Mutating a minibinder against a Kurthia NUDIX domain protein

The target is a NUDIX domain protein from Kurthia: MEEFFDIYNRDRIKQHRQVRRGDPLPPEDLHMVIHVCIFNERGELLIQQRHKTKNSWANLYDVSCGGAALVGETSQQAAERELYEELGIMYDFSEMRPQLTMNFTRGFDDYYIIESFVDVHTLQLQEDEVQEAHFATKEEVLQLLRTEQFVPYFESFIHLLFEAKTAYGSVKNQ

The starting binder has 66 residues: MSRRARRRIRKLQRTANELERQRAESEDPAEREQLAKQAKVAQRLINSVRREAARDEARDAREADQ

Here is the predicted structure of the unmutated complex.
């Protein structure tokens, strides 16, 4: 089964063209990737270990889930689908905006940061995508980063996630 | 529609039915609202699987004509 992504321009406007996963993207053709970061009430981040067969960052830990938006999906729909598919969690993103959107060379990273109860023992991990998942403190995440066991985000980005959590904007009390 | 897509929809339908059953039994307004939201997510996922399957069928039909 082949996956297709909608193409966006630099202004994040759909171009009504699609690209197959794995085909090259010219520099001006961009796609959307979503990430979900789940914190528990103790302030720990649910992290996942990427499956050893993944094409990128195999075996490394990452935030709770993520993946490219498919043809016809909004950012919110992609977040709902990826979270359910990878971890078996149903969460309603329909009235949310990502707290962060980061540009990268091939598109846009939308970060959804949520606080939710999750019993890790009831997760339904997608067999060929996720090897395991558990809640980690900020110090544990930073240690995984420093030992090259985490997707190599800058440490400042990890600090931002744990400090801002579900907040919108860059200023306190928003 | 493919066998894989039908299995995914059946699993999602079972989950949606269970969420609605739990909501009907709950007397906590906050819990009822959360269960309703989760049921709506399940329905959106079903619709997404159906759309994906329809796109796959259309693509397969075009390729068969070549």
């Amino acid at each position: 089964m082949e996956e297709f992504f909608d193409i966006y321009n630099r202004d994040r406007i759909k171009q009504h063209r699609q690209v197959r996963r794995g085909d090259p993207l010219p520099p001006e053709d961009l796609h959307m990737v979503i990430h979900v970061c789940i914190f528990n009430e103790r302030g720990e981040l649910l992290i996942q270990q990427r499956h050893k067969t993944k094409n990128s960052w195999a075996n490394l830990y990452d935030v709770s889930c993520g993946g490219a938006a498919l043809v016809g999906e909004t950012s919110q729909q992609a977040a709902e689908r990826e979270l359910y598919e990878e971890l078996g969690i149903m969460y309603d993103f329909s009235e949310m905006r990502p707290q962060l959107t980061m540009n990268f060379t091939r598109g846009f990273d939308d970060y959804y940061i949520i606080e939710s109860f999750v019993d890790v023992h009831t997760l339904q991990l997608q067999e060929d995508e996720v090897q395991e998942a558990h809640f980690a403190t900020k110090e544990e995440v930073l240690q995984l980063l420093r030992t090259e066991q985490f997707v190599p985000y800058f440490e400042s980005f990890i600090h931002l996630l744990f400090e801002a959590k579900t907040a919108y904007g860059s200023v306190k009390n928003q | 529609m493919s066998r894989r897509a039908r299995r995914r929809i059946r699993k999602l339908q079972r989950t949606a039915n269970e969420l609605e059953r739990q909501r009907a039994e709950s007397e906590d307004p906050a819990e009822r609202e959360q269960l309703a939201k989760q049921a709506k997510v399940a329905q959106r996922l079903i619709n997404s699987v159906r759309r994906e399957a329809a796109r796959d069928e259309a693509r397969d039909a075009r390729e068969a004509d070549q």

All structures and binding outcomes here are computer predictions, not measurements.

What does R8I/Q38R/V41T/L45F do to the predicted strength of the complex? It weakens it greatly, so the starting binder remains the parent sequence, the one each candidate builds on until something beats it. Binder R8 originally forms a salt bridge with target E85, while binder V41 and L45 rest on target E80, R81, Y84, M90 and D92. The candidate has no reliable placement on the target, and no single mutation can be blamed.

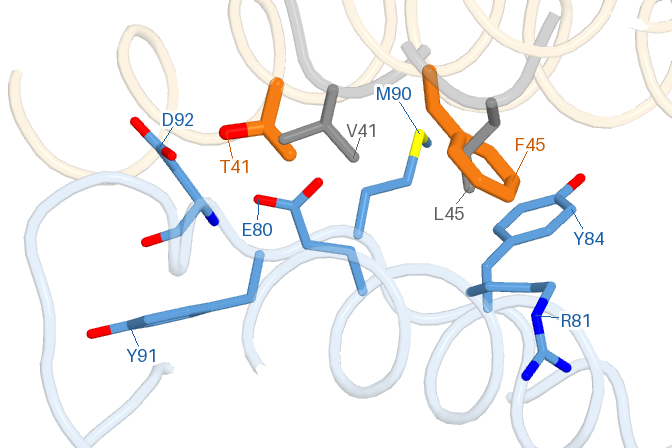
L45F and V41T beside target E80, Y84 and M90, with old side chains gray, new ones orange and target residues blue. In every panel, a dashed line is a polar contact in that particular model; the description keeps to bonds found in a majority of the models.

Is R44L/R59K expected to increase affinity? No, a large decrease is expected, with no clear binding mode. In the parent sequence, R44 forms salt bridges with target E80 and D92, and R59 leans on target F4. Leucine cannot pair with those acids, which may be the main cost.

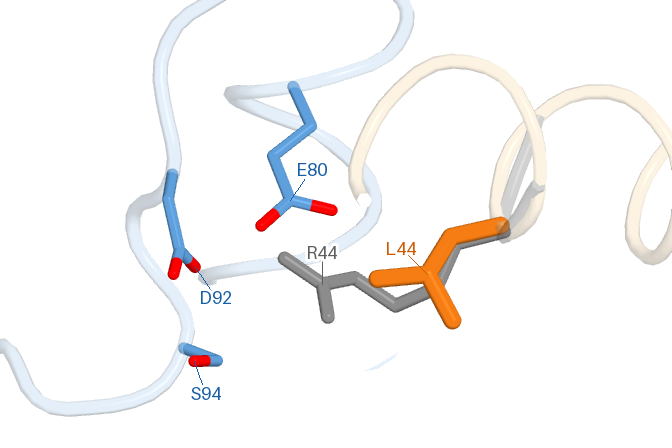
R44L beside target E80, D92 and S94.

Does L45H/R55W make the modelled association less stable? Yes, much less, and the binder's position becomes uncertain. Binder L45 normally lies against target R81 and Y84, whereas binder R55 only grazes target V71. Polar histidine may suit the leucine's spot poorly, though the bulky tryptophan could also contribute.

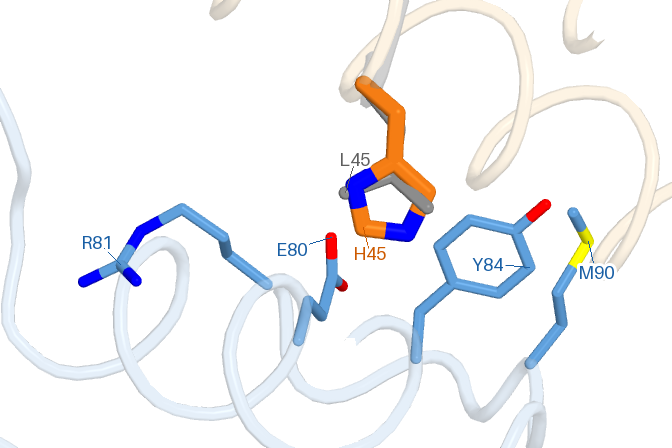
L45H among target E80, R81, Y84 and M90.

Is the L45F/R59K candidate predicted to bind better than the parent sequence? No, it comes out poorer. Binder F45 keeps the leucine's neighbours and adds target E80 and M90, but binder K59 lets go of target F4. On the binder's first helix, R8 and K11 lose their links to target E85 and Q124. The larger ring may nudge the binder out of position even while touching more of the target.

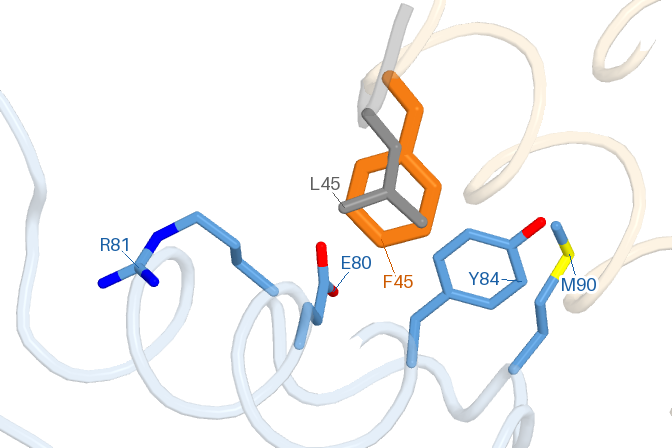
L45F among target E80, R81, Y84 and M90.

How does L19A/K37G/L45A/R59Q affect the computed strength of the complex? It weakens it sharply, leaving no dependable structure. All four side chains shrink, including those that meet target D92 (binder K37), Y84 (binder L45) and F4 (binder R59). Lost packing is a plausible cause, and glycine may also loosen the second helix.

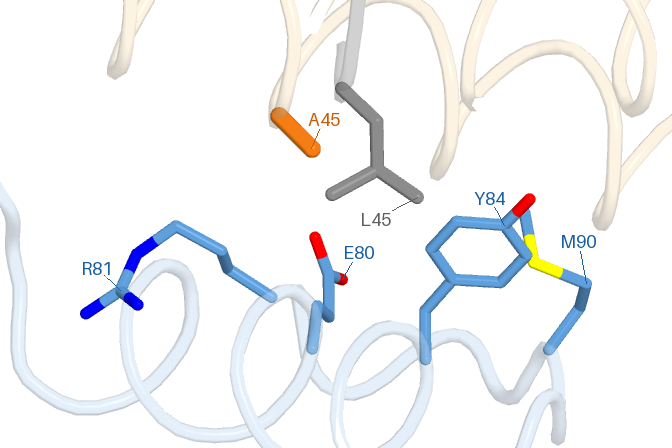
L45A among target E80, R81, Y84 and M90.

Should we expect higher affinity from K37S/D60R? No, about the same, and the parent sequence stays. Binder K37's packing against target D92 gives way to a serine hydrogen bond with the same residue, apparently an even trade. Binder position 60 has no lasting target contact in either form.

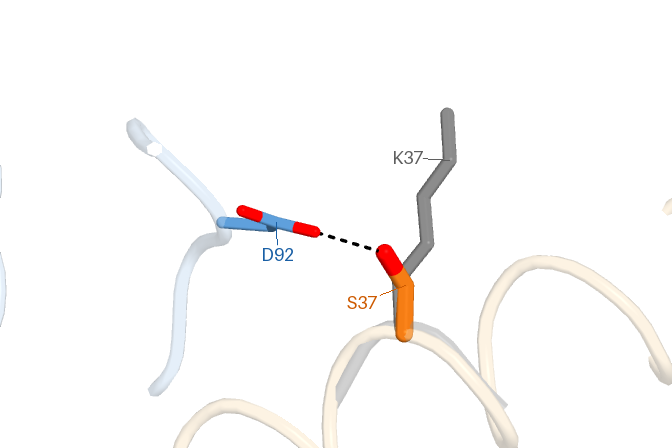
K37S beside target D92.

Does V41D/D56M destabilize the predicted association? Yes, severely, and no convincing complex emerges. Binder V41 sits against target M90 and the acids E80 and D92, so an aspartate there would probably be repelled. Binder D56 only brushes target M1, making its replacement the less likely cause.

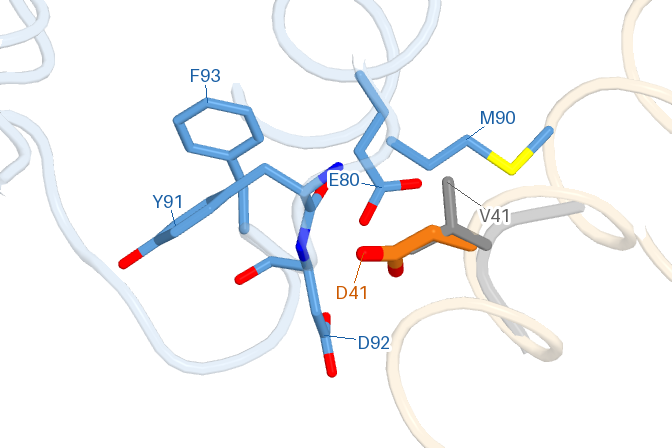
V41D laid onto the parent sequence's pose, near target E80, M90 and D92.

Does R44E/R59M make a better binder in the prediction? No, a far poorer one, with no settled position. Binder R44's partners, target E80 and D92, are both negative, so glutamate presumably turns attraction into repulsion. Any effect of replacing binder R59, next to target F4, cannot be separated out.

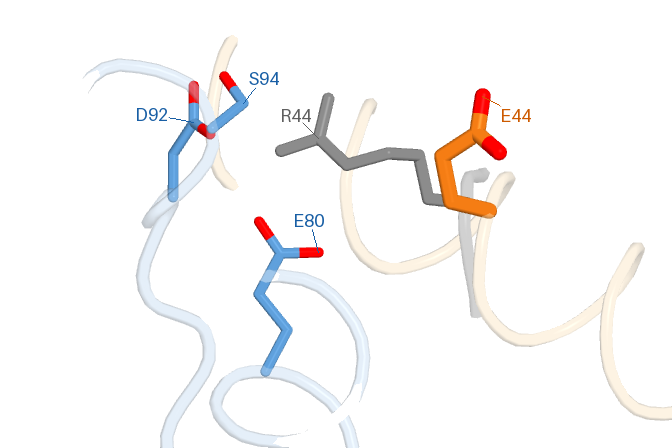
R44E beside target E80, D92 and S94.

What does T15I/D56A do to the modelled strength of the complex? It strengthens it, and both mutations enter the parent sequence. On the binder's first helix, T15 touches only target M90, while I15 reaches target Y84 as well. A larger, fully nonpolar side chain likely suits that methionine and aromatic ring. Binder A56 gives up a faint contact with target M1, and its share in the gain is unknown.

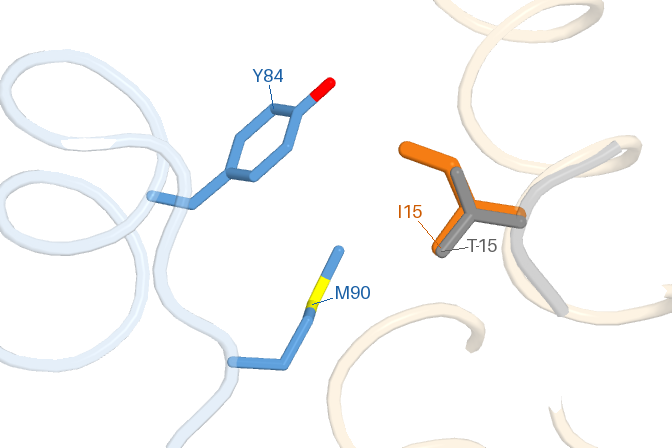
T15I beside target Y84 and M90.

Is R8Q/V41A/A42E/R55Y expected to raise affinity over this new parent sequence? No, a steep fall is expected, and the binder cannot be placed reliably. Binder V41 and A42 both touch target M90, so shrinking one and charging the other probably spoils the nonpolar fit. The candidate also replaces binder R8, which pairs with target E85, and binder R55, which now hydrogen-bonds to the backbone of target V71.

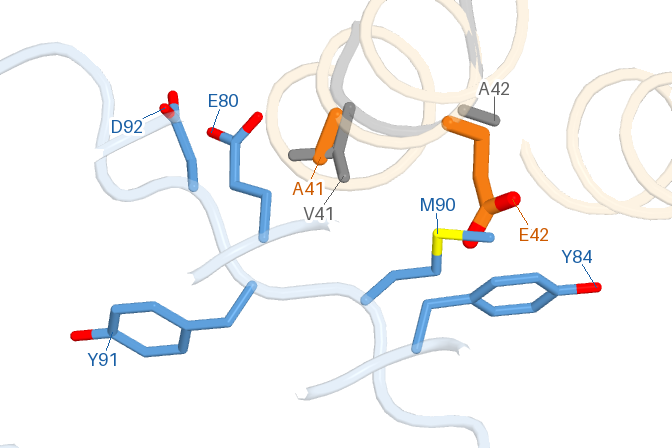
V41A and A42E laid onto the parent sequence's pose, near target E80, Y84, M90 and D92.

Does I15V/Q38R/R44L/L45I make the computed association less stable? Yes, far less, with no trustworthy arrangement left. In the parent sequence, I15, Q38 and L45 all touch target M90, and Q38 hydrogen-bonds to its backbone. Reshaping this cluster while removing binder R44's salt bridges offers several possible causes.

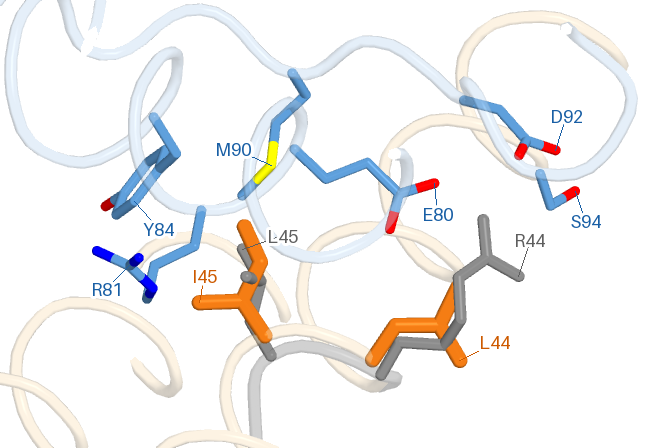
L45I and R44L near target E80, R81, Y84, M90 and D92.

Is the K11Q/A42I/R44L/E63K candidate a better predicted binder? No, it is much poorer and lacks a clear binding mode. Binder K11 and E63 hardly reach the target. The likelier problems are the loss of binder R44's charge and crowding where the small binder A42 meets target M90.

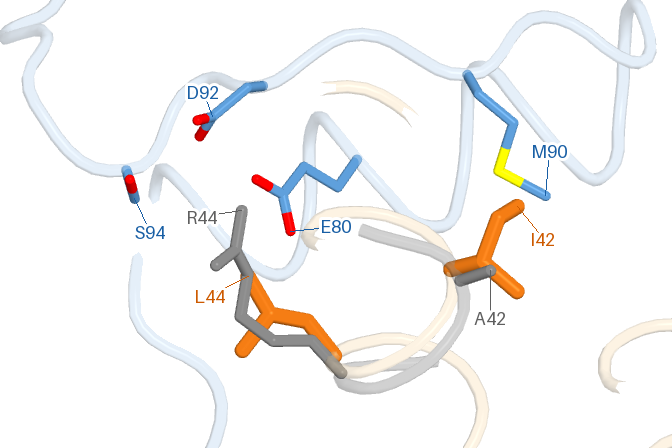
R44L and A42I laid onto the parent sequence's pose, near target E80, M90 and D92.

What happens to the predicted strength of the complex with R44E/E52M? It drops greatly. Binder E44 only skims target Q77 and E80, the arginine's salt bridges are gone, and binder Q38 loses its hydrogen bond to target M90. Binder K40 picks up target D92 and S94, and binder M52 settles against target L70, but these gains apparently cannot compensate.

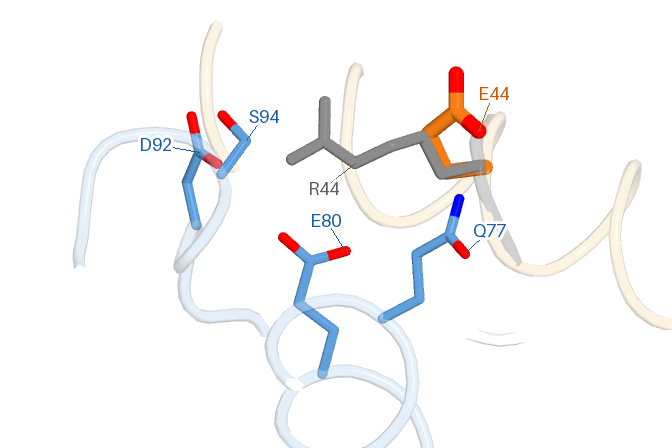
R44E beside target Q77, E80, D92 and S94.

Is A16K/P29G/R51F/E52R expected to increase affinity? Yes, an increase is expected, and all four mutations join the parent sequence. Binder R51 scarcely reaches target Q77, whereas F51 lies on the target loop at V71 and G72. Binder E52 is similarly peripheral, whereas R52 rests on target L70 and forms a salt bridge with E73, despite the target's positive R81 nearby.

Further along the binder, R55 gains target F4 and Q18, and R59 pairs with target E2, although R8 loses its bridge to target E85. Binder positions 16 and 29 stay clear of the target, so the new loop contacts are the likelier explanation.

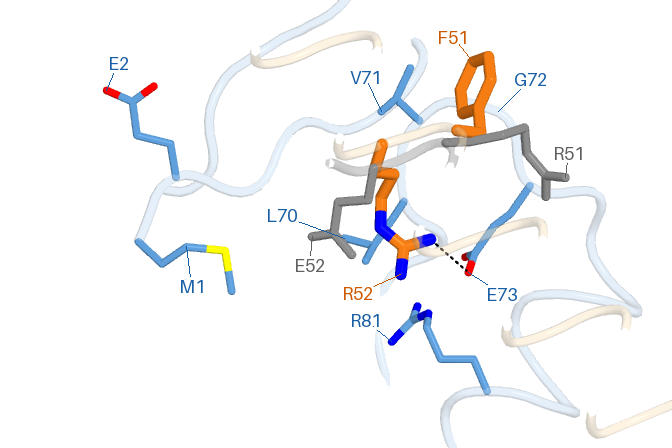
E52R and R51F near target L70, V71, G72, E73 and R81.

Does A30R/K37S/F51M/R55V make the modelled association less stable? Yes, it does. Binder M51 keeps target G72 but loses V71, binder V55 gives up the arginine's contacts with target F4, Q18 and V71, and binder R59's bridge to target E2 disappears. These losses seem the likely cause, since binder position 30 stays off the target and K37S, again hydrogen-bonding to target D92, appeared harmless earlier.

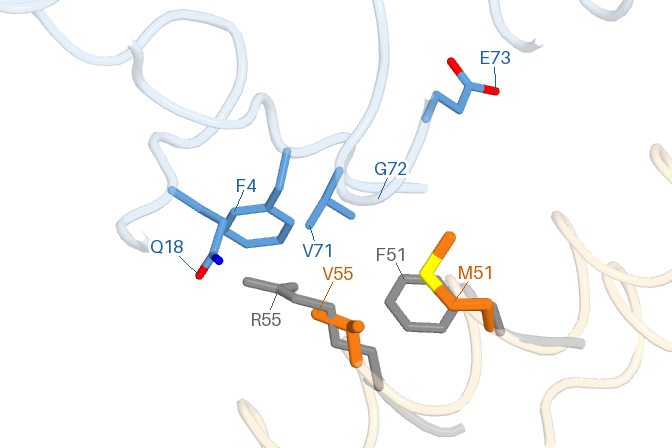
F51M and R55V near target F4, Q18, V71 and G72.

Is the K11M/F51M candidate predicted to outdo the parent sequence? No, it is a poorer binder in the model. Binder position 11 only grazes target Y84 either way. Binder M51 again loses target V71, and although binder R55 and R59 are unchanged, R55 loses target F4 and Q18 and R59 its bridge to target E2. This suggests that the flat phenylalanine ring helps seat this end of the helix.

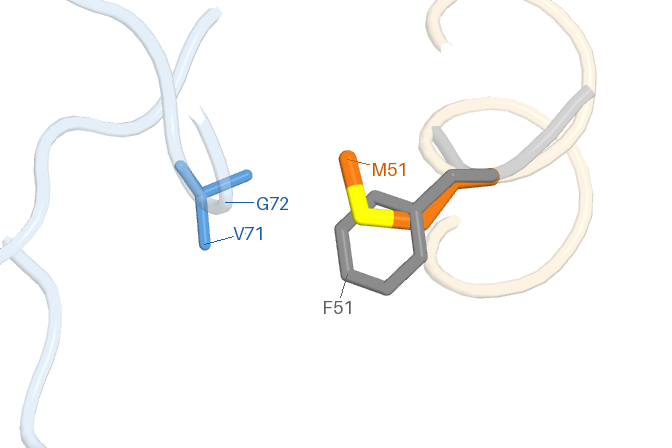
F51M beside target V71 and G72.

The best design overall carries T15I/A16K/P29G/R51F/E52R/D56A. It has a confidently modelled interface and is predicted to bind far better than the starting binder.

Its sequence is: MSRRARRRIRKLQRIKNELERQRAESEDGAEREQLAKQAKVAQRLINSVRFRAARAEARDAREADQ

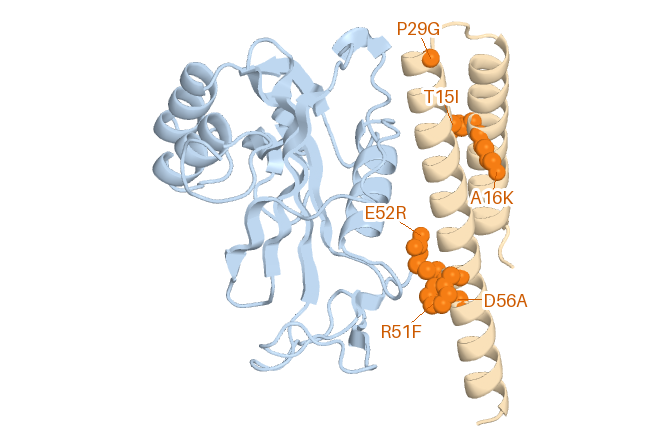
The final complex, with the target pale blue, the binder pale orange and side chains that differ from the start as orange spheres.

The predictions favor a snug nonpolar cluster over target Y84 and M90, built from binder L12, I15, V41, A42 and L45, with binder Q38 hydrogen-bonding to the target backbone. Beside it, they favor arginine at binder position 44, facing target E80 and D92, while position 37 seems to accept lysine or serine. Further along the binder's second helix, they favor an aromatic F51 on target V71 and G72, and arginines at 52, 55 and 59 reaching target E73, Q18 and E2 respectively.

Because mutations always come in groups here, rules for single positions are inferences. Still, every candidate that replaces binder V41, A42, R44, L45 or F51 fares worse. The predictions favor leaving those side chains in place, and above all keeping negative charge away from binder positions 41 and 44, which face the target's own acids.